# Side-chain substitutions in an antibody against a Mycenaceae antifreeze protein

The target was an antifreeze protein from Mycenaceae, possibly a single domain of it.

Target (residues unprefixed): MALNLNYAANTYLAVTLPASSSYLQAPASLGLLHPGVAHVGQVGAMADVQLVSVPKDEWEVSEAKRAEILAAFKAVGRVDVQEPKQRAKRGGDEL

Starting antibody Fv (heavy chain H: and light chain L:, each numbered sequentially): VH: QVQLTESGPGLVAPSQSLSITCTVSGFKENMSENHWVRQPPGKGLEWLVVIGVAPMANYNSALKSRLSISKDNSKSQVFLKMNSLQTDDTAMYYCARAFQADYWGQGTTLTVSS VL: DIELTQSPATLSVTPGDSVSLSCRASQSQWGFKHWYQQKSHESPRLLIKYRTFKNSGIPSRFSGSGSGTDFTLSINSVETEDFGMYFCQQLQNYMPTFGGGTKLEIK

A model of the two together, with the target as the first chain:
Amino acid sequence: MALNLNYAANTYLAVTLPASSSYLQAPASLGLLHPGVAHVGQVGAMADVQLVSVPKDEWEVSEAKRAEILAAFKAVGRVDVQEPKQRAKRGGDEL
Amino acid sequence: QVQLTESGPGLVAPSQSLSITCTVSGFKENMSENHWVRQPPGKGLEWLVVIGVAPMANYNSALKSRLSISKDNSKSQVFLKMNSLQTDDTAMYYCARAFQADYWGQGTTLTVSS
Amino acid sequence: DIELTQSPATLSVTPGDSVSLSCRASQSQWGFKHWYQQKSHESPRLLIKYRTFKNSGIPSRFSGSGSGTDFTLSINSVETEDFGMYFCQQLQNYMPTFGGGTKLEIK
Repeated sequence: MALNLNYAANTYLAVTLPASSSYLQAPASLGLLHPGVAHVGQVGAMADVQLVSVPKDEWEVSEAKRAEILAAFKAVGRVDVQEPKQRAKRGGDEL
Repeated sequence: QVQLTESGPGLVAPSQSLSITCTVSGFKENMSENHWVRQPPGKGLEWLVVIGVAPMANYNSALKSRLSISKDNSKSQVFLKMNSLQTDDTAMYYCARAFQADYWGQGTTLTVSS
Repeated sequence: DIELTQSPATLSVTPGDSVSLSCRASQSQWGFKHWYQQKSHESPRLLIKYRTFKNSGIPSRFSGSGSGTDFTLSINSVETEDFGMYFCQQLQNYMPTFGGGTKLEIK
């Protein structure tokens, strides 16, 4: 299941939530953890991996700003910065 | 550059309802991301409700039956309503930005007294 | 819900002293501690976010630390403008809570 992403405007973070996370009940609340971040949706078939967007001009301000944004999400799950791909792969596991 | 300003009735009788407005300016996006917090005189801070960009609100569970939150994006306003007021609802009521709460309004005082 | 216990309730110091304010959580926390200052008759002001990150414009004498259940706000060489209330906040779940506060006052 491929999400419609705009890497020209955004950087994306994949947040893997532990099974005990209360955010599994309200994943859209992930968009509240940092100003400017928006919840995009579920990655793949399982609800534990959620995608959030960060405006590129905010992400690229400084190394300190990136660390701050990452800290907000690392406190609730494992965070992976998404790299753009040339084509979406079938099967929905790749962004 | 972000400013939040609360306005409300000031003095209300017991059993009446409260309506407080937060007017927001200077947001680049997500003008409806708001956090309501109250502080009784001489006491600590109590979170009430948050509303995000999506039409989802998370309420303090102890107060949920008496609270509602809504917004009017065309006026950049967020509205807090609280029913069945009692004297222990007397407090300063603040709106603030999202969970990070890096911007706060000046607060508006509510006194519930007969 | 996650409860936050701040201690001491009141801390009396002389300007120039260094102090530590404690925030203890009822459950283990990883990094969701915000710290706020509130001076008399003012709105709260965000000092520290995500345990250790200073908010914009916050003096270098303020720092945050801790892990697990025990978190600390440190003020190195207290200045007269630092007197007031200090609150910690958790965001580990989507039901945020505040500690009861520590009053920092002049001795």

All structures and binding effects here are computed estimates that only experiments could confirm.

## Trial 1. H:Phe99

Changing H:phenylalanine 99 to leucine, in CDR-H3, was predicted to diminish binding. The phenyl ring had packed against Leu32, whereas the variant could not be placed reliably on the target. Leucine, though also hydrophobic, perhaps offered too little surface. The starting design remained the reference.

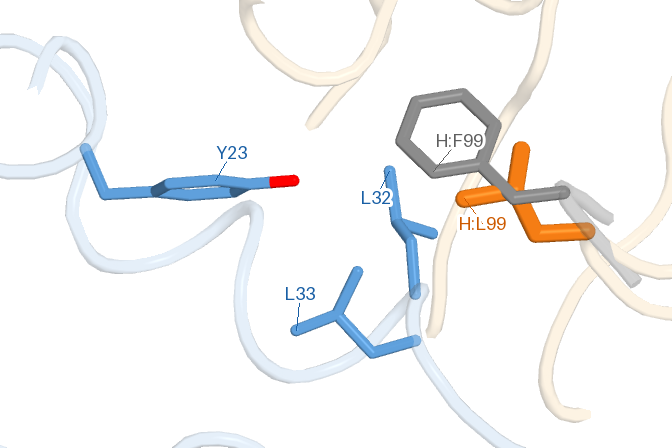
H:phenylalanine 99 to leucine beside Tyr23, Leu32 and Leu33, with the old side chain gray, the new one orange and target residues blue. Here and below, any dashes link polar atoms that lie close in one sampled model; a bond that most other predictions lack is treated as absent in the text.

## Trial 2. L:Gly31

A large predicted loss followed the substitution of L:glycine 31 to leucine in CDR-L1. Glycine had only grazed Ala75, and with leucine the binding orientation became uncertain. The loop may have needed glycine's small size or backbone freedom, and it was kept.

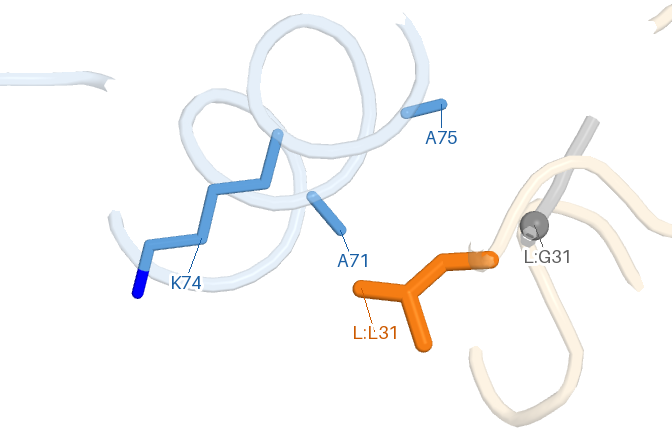
L:glycine 31 to leucine near Ala71, Lys74 and Ala75.

## Trial 3. H:Gln100, L:Asn93 and L:Tyr94

H:glutamine 100 to tyrosine in CDR-H3, with L:asparagine 93 to serine and L:tyrosine 94 to isoleucine in CDR-L3, was expected to enhance affinity greatly. H:Tyr100 packed on Pro35 as glutamine had, but offered an aromatic face, a common partner for proline. L:Asn93 had brushed Ser22, while the serine's backbone hydrogen-bonded to Tyr23. L:Tyr94 had rested on Tyr23 and Ala26; isoleucine lay against Ser22 and Tyr23 and made a backbone hydrogen bond to Ser22.

Elsewhere, H:Met56 reached Leu32 and L:Tyr50 bonded to His34, although L:Phe32 left Leu33. The smaller CDR-L3 residues may have let their backbone approach the target, but no single substitution could be credited. All three entered the reference.

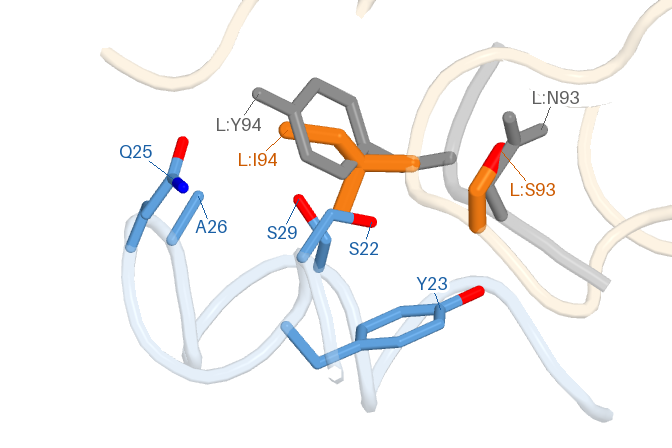
L:tyrosine 94 to isoleucine and L:asparagine 93 to serine near Ser22, Tyr23 and Ala26.

## Trial 4. H:Met31, H:Ala54 and L:Gln92

The combination of H:methionine 31 to serine (CDR-H1), H:alanine 54 to asparagine (CDR-H2) and L:glutamine 92 to phenylalanine (CDR-L3) came out behind in the prediction. Neither original heavy-chain residue had held a steady contact, and of their replacements only serine grazed the target, at Gly36. L:Phe92 packed on Val76, which glutamine had merely brushed, and H:Tyr100 gained His34. These added contacts did not explain the loss, and the set was dropped.

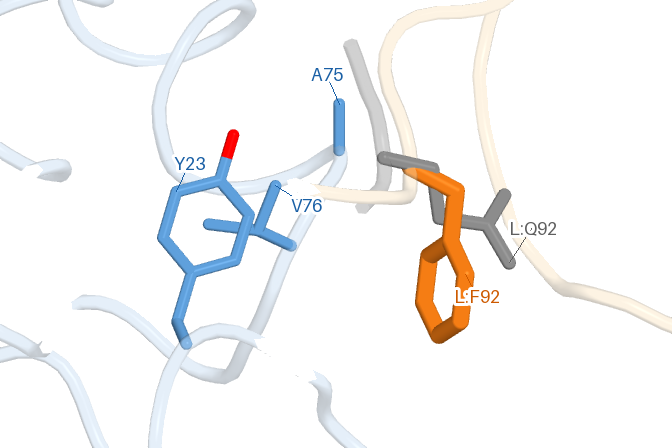
L:glutamine 92 to phenylalanine beside Tyr23, Ala75 and Val76.

## Trial 5. L:Ile94

The CDR-L3 substitution L:isoleucine 94 to leucine was inferior by the score. Leucine still packed on Ser22 and Tyr23, but the backbone hydrogen bond to Ser22 disappeared, and L:Lys49 came close to the like-charged Lys65. Isoleucine's branching next to the backbone may have suited this loop better, and it stayed.

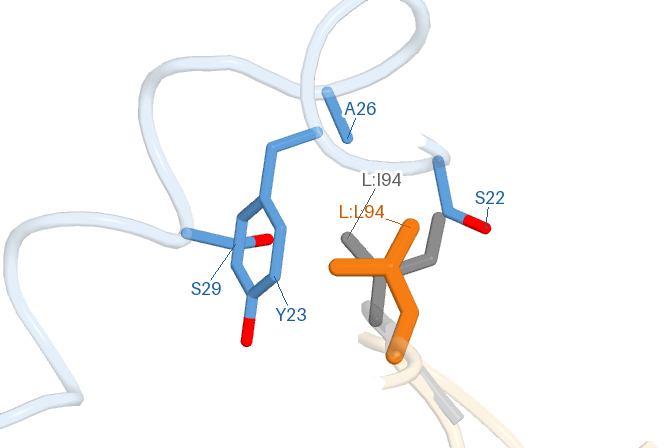
L:isoleucine 94 to leucine near Ser22, Tyr23, Ala26 and Ser29.

## Trial 6. L:Phe32

Changing L:phenylalanine 32 to glycine, in CDR-L1, was predicted to boost binding markedly. The ring had packed on Ala75, which glycine hardly reached. Across the interface, however, H:Asn30 settled onto Pro35, and H:Phe99 formed a backbone-to-backbone hydrogen bond with Leu32. The ring had plausibly acted as a wedge against the target helix, so that removing it let the heavy chain seat more closely. This variant became the reference.

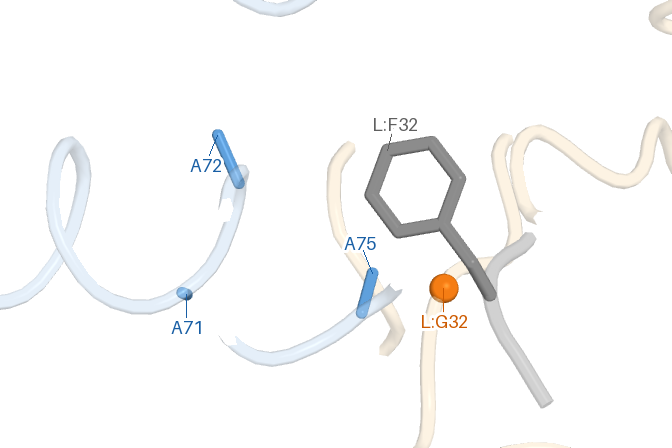
L:phenylalanine 32 to glycine facing Ala71, Ala72 and Ala75.

## Trial 7. H:Ser32, L:Gln29 and L:Trp30

Together, H:serine 32 to tyrosine in CDR-H1 and the CDR-L1 substitutions L:glutamine 29 to valine and L:tryptophan 30 to leucine gave a large predicted loss. Tyrosine reached Pro35 where serine had made no lasting contact, and light-chain position 29 stayed clear of the target. The broad indole of L:Trp30 had spanned Pro18, Ala75, Val76 and Gly77; leucine covered only Ala75 and Val76.

Both heavy-chain contacts gained in trial 6 vanished, as did the L:Tyr50 bond to His34. Reduced coverage or crowding at Pro35 could have been responsible, and nothing was carried forward.

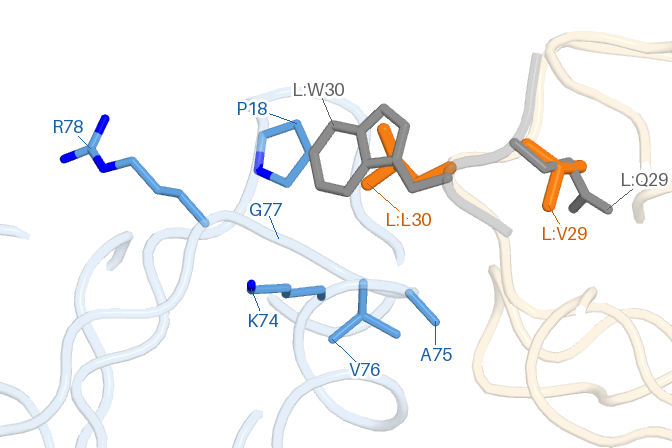
L:tryptophan 30 to leucine and L:glutamine 29 to valine near Pro18, Ala75, Val76 and Gly77.

## Trial 8. L:Ser93

L:serine 93 to arginine, in CDR-L3, was expected to reduce affinity sharply. In this reference serine only skimmed Ser22 and Tyr23, as did arginine. Yet L:Leu91 lost Leu33, and the H:Asn30 packing and H:Phe99 backbone bond were gone. A long, charged side chain without an acidic partner may have disturbed the fit, so serine remained.

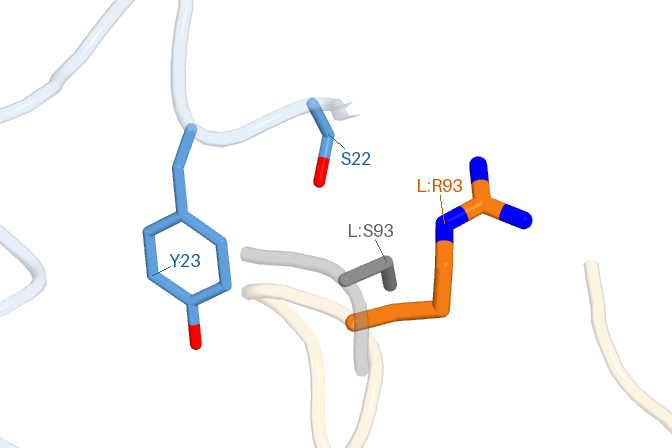
L:serine 93 to arginine beside Ser22 and Tyr23.

## Trial 9. H:Asn58

With H:asparagine 58 changed to tyrosine in CDR-H2, the design came out far behind in the prediction. A hydrogen bond to Ser29 gave way to packing on Ala26 and Ser29. H:Asn30 left Pro35, and H:Phe99 lost both its Leu32 bond and its contact with His34. A compact polar partner seemed to suit Ser29 better than a bulky ring, and asparagine was retained.

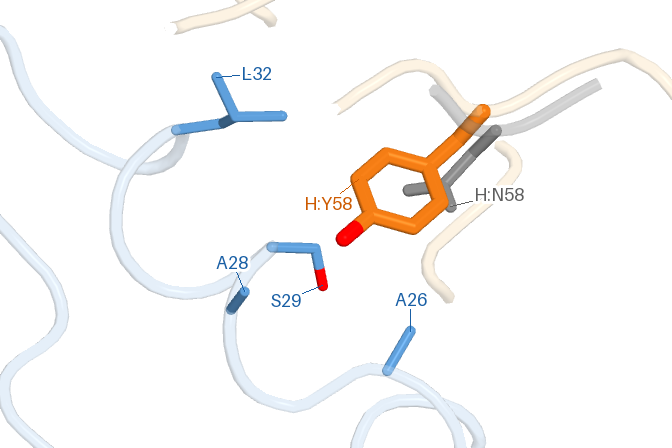
H:asparagine 58 to tyrosine near Ala26, Ala28, Ser29 and Leu32.

## Trial 10. H:Glu33, L:Trp30 and L:Lys33

H:glutamate 33 to proline in CDR-H1, combined with L:tryptophan 30 to leucine and L:lysine 33 to leucine in CDR-L1, was far inferior by the score. Proline packed on Leu32 as glutamate had, and neither residue at light-chain position 33 engaged the target steadily. L:Leu30 again missed Pro18 and Gly77. L:Tyr50 gained Ala75, but H:Asn30 and H:Phe99 lost the same contacts as in trial 9. Proline's rigidity or the missing indole may have contributed, and the reference stood.

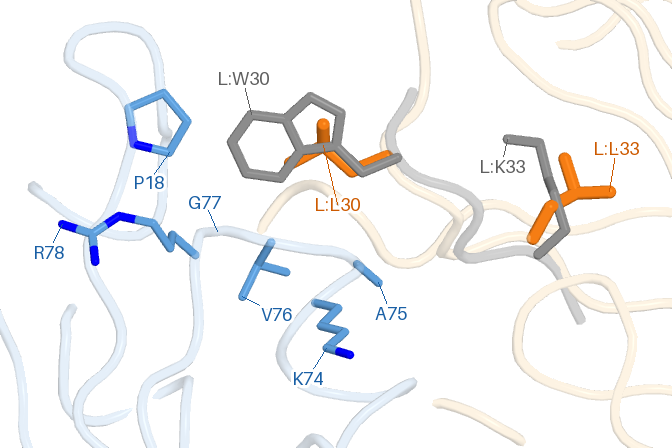
L:tryptophan 30 to leucine and L:lysine 33 to leucine, with Pro18, Ala75, Val76 and Gly77.

## Trial 11. L:Tyr50

The substitution of L:tyrosine 50 to phenylalanine in CDR-L2 was predicted to diminish binding severely. Tyrosine had hydrogen-bonded to His34 and the backbone of Leu33 while packing on His34, Glu68, Ala71 and Ala72. Phenylalanine kept only the two alanines. H:Asn30 also lost Pro35, L:Trp30 lost Gly77, and L:Leu91 lost Leu33. Since the residues differ only by a hydroxyl, that group probably anchored the ring between the target's loop and helix. Tyrosine stayed.

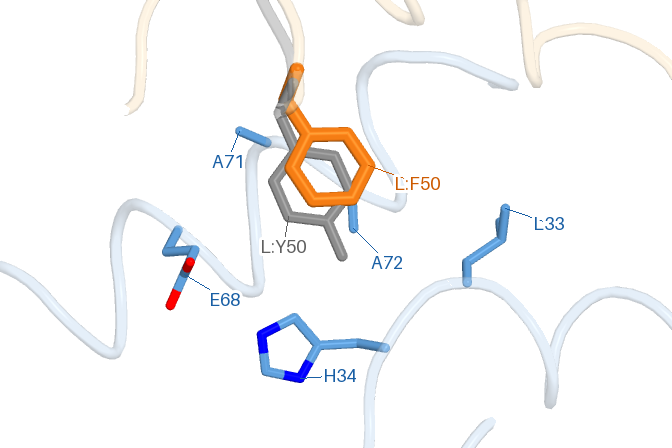
L:tyrosine 50 to phenylalanine among Leu33, His34, Glu68, Ala71 and Ala72.

## Trial 12. H:Tyr100

Changing H:tyrosine 100 to serine, in CDR-H3, brought a predicted loss. The ring had rested on Pro35, while serine only brushed His34 and Pro35. The H:Asn30 and H:Phe99 contacts lost in trial 9 slipped here too. Pro35 apparently favored a side chain long enough to cover it, and tyrosine was kept.

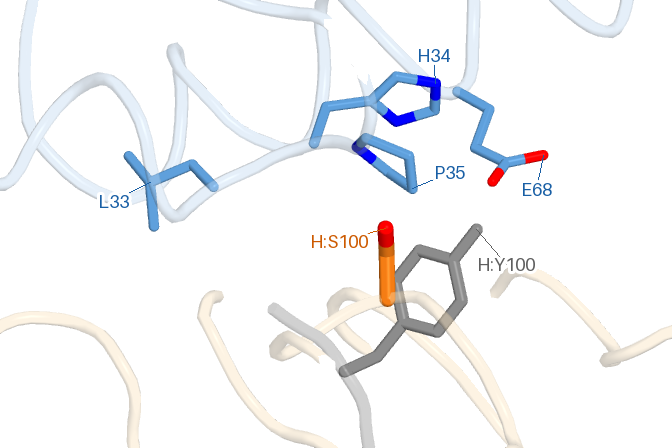
H:tyrosine 100 to serine near His34 and Pro35.

## Trial 13. L:Gly32

In CDR-L1, L:glycine 32 to asparagine was expected to reduce affinity. Asparagine packed on Ala75, which glycine had only grazed, but L:Leu91 lost that same alanine and H:Asn30 left Pro35. As with phenylalanine, a side chain here seemed to obstruct better contacts elsewhere. Glycine remained in the reference.

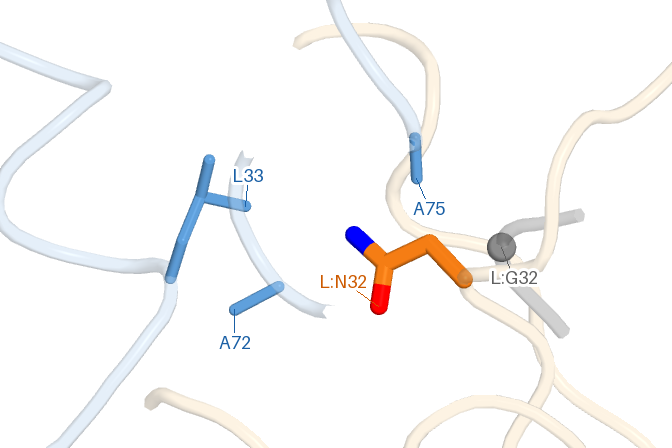
L:glycine 32 to asparagine near Leu33, Ala72 and Ala75.

## Trial 14. L:Gln92

L:glutamine 92 to isoleucine, in CDR-L3, came out behind in the prediction. Both residues lightly touched Tyr23, Ala75 and Val76, and glutamine also skimmed Ser22. L:Trp30 lost Pro18 and Ala75, and H:Asn30 lost Pro35. The branched hydrophobic residue may have shifted the indole while adding no firm packing itself, and it was not adopted.

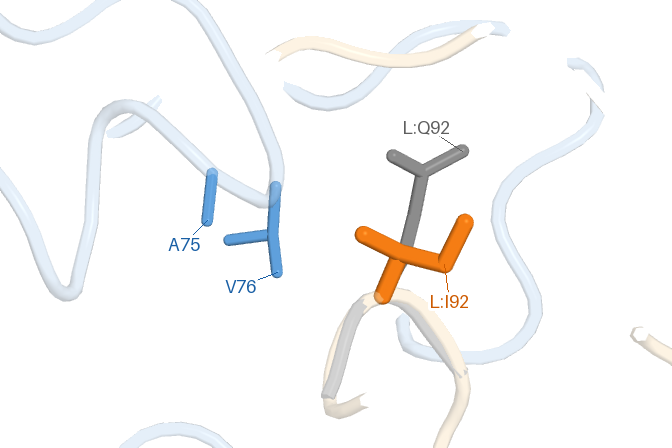
L:glutamine 92 to isoleucine beside Ala75 and Val76.

## Trial 15. L:Tyr50

A large predicted loss accompanied L:tyrosine 50 to glycine in CDR-L2. This removed the hydroxyl that bonded to Leu33 and His34 along with the ring that lay on the helix, and no dependable model of the complex emerged. The result supported an anchoring role for tyrosine, which was retained.

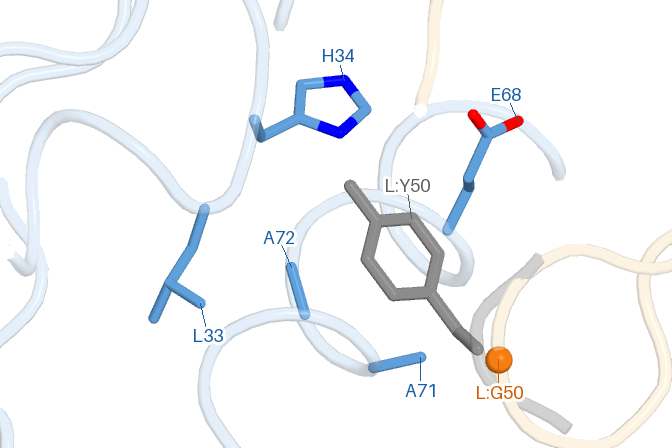
L:tyrosine 50 to glycine, with the variant laid onto the reference's pose, near Leu33, His34, Glu68, Ala71 and Ala72.

## Trial 16. H:Ala98

The CDR-H3 substitution H:alanine 98 to glycine was far inferior by the score. Alanine had just reached Leu32, and glycine made no steady contact. H:Tyr100 gained a hydrogen bond to His34, but L:Tyr50 lost its own, and the H:Asn30 packing and H:Phe99 backbone bond disappeared. Glycine may have loosened the loop that presented H:Phe99, so alanine stayed.

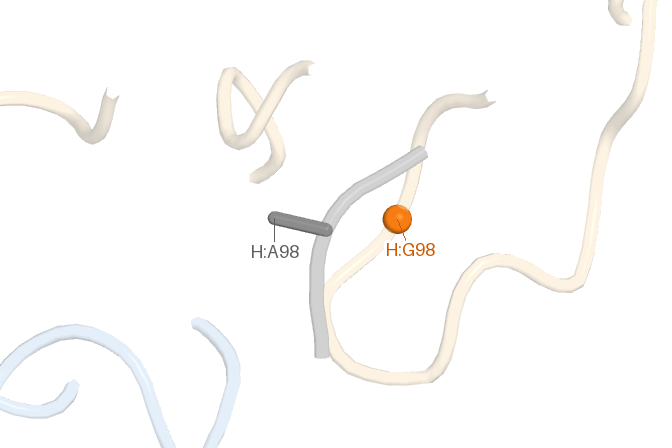
H:alanine 98 to glycine, with the old binder laid onto the new pose and no target residue close enough to draw.

## Trial 17. H:Asn58, L:Trp30 and L:Ile94

Combining H:asparagine 58 to tyrosine (CDR-H2), L:tryptophan 30 to leucine (CDR-L1) and L:isoleucine 94 to leucine (CDR-L3) was predicted to diminish binding greatly. H:Tyr58 exchanged the Ser29 hydrogen bond for packing on Ala26, Ser29 and Leu32, and L:Leu30 again fell short of Pro18 and Gly77. L:Leu94 kept the Ser22 backbone bond this time, but packed on Tyr23 and Ser29 instead of Ser22 and Tyr23.

L:Tyr50 gained Ala75, while H:Asn30 and H:Phe99 slipped as in trial 9. The outcome agreed with the separate trials of H:Tyr58 and L:Leu94, and the reference was unchanged.

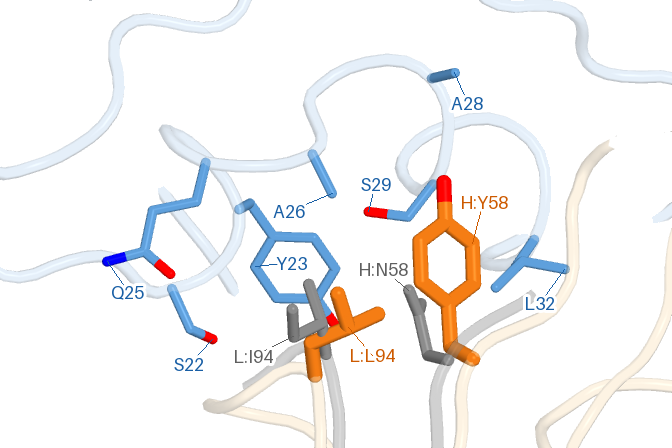
L:isoleucine 94 to leucine and H:asparagine 58 to tyrosine near Ser22, Tyr23, Ala26, Ser29 and Leu32.

## What the predictions favored

The best design was that of trial 6, carrying H:Tyr100, L:Gly32, L:Ser93 and L:Ile94. It came out far ahead of the start in the prediction, with a confidently modelled interface.

Final sequence: VH: QVQLTESGPGLVAPSQSLSITCTVSGFKENMSENHWVRQPPGKGLEWLVVIGVAPMANYNSALKSRLSISKDNSKSQVFLKMNSLQTDDTAMYYCARAFYADYWGQGTTLTVSS VL: DIELTQSPATLSVTPGDSVSLSCRASQSQWGGKHWYQQKSHESPRLLIKYRTFKNSGIPSRFSGSGSGTDFTLSINSVETEDFGMYFCQQLQSIMPTFGGGTKLEIK

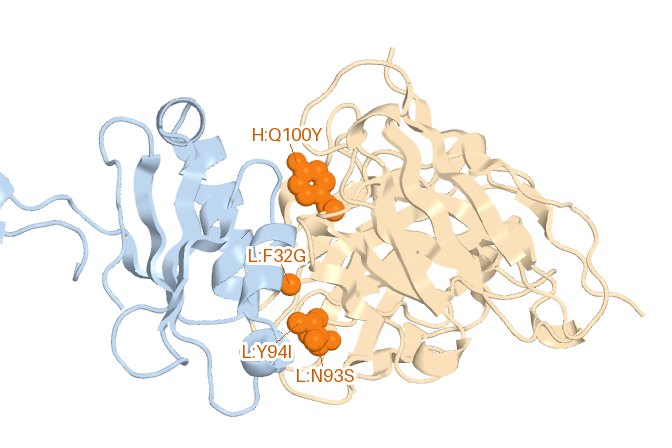
The whole final complex, with the target pale blue, the binder pale orange and side chains that differ from the start as orange spheres.

Around the target's Leu32 to Pro35 stretch, the predictions favored aromatic residues at H:99 and H:100, alanine over glycine at H:98, and above all L:Tyr50 with its hydrogen-bonding hydroxyl. H:Glu33, H:Val50 and H:Met56 also packed on Leu32, and H:Asn30 and H:Arg97 on Pro35.

Along the helix from Ala67 to Val76, L:Phe53 supplied packing and L:Lys49 a salt bridge to Glu68, though neither was varied. Glycine was favored at L:31 and L:32. The broad L:Trp30 covered the helix's end, and every variant lacking it fared much worse, although it was never changed alone.

From Ser22 to Ser29, the favored partners were backbone hydrogen bonds from L:Leu91 and L:Ile94, a small serine at L:93, glutamine at L:92 and a compact polar asparagine at H:58. The predictions argued against added bulk at L:31, L:32, L:93 and H:58, and against stripping the hydroxyl or ring from L:Tyr50. On this target, a new local contact often came at the cost of a close fit across the whole interface.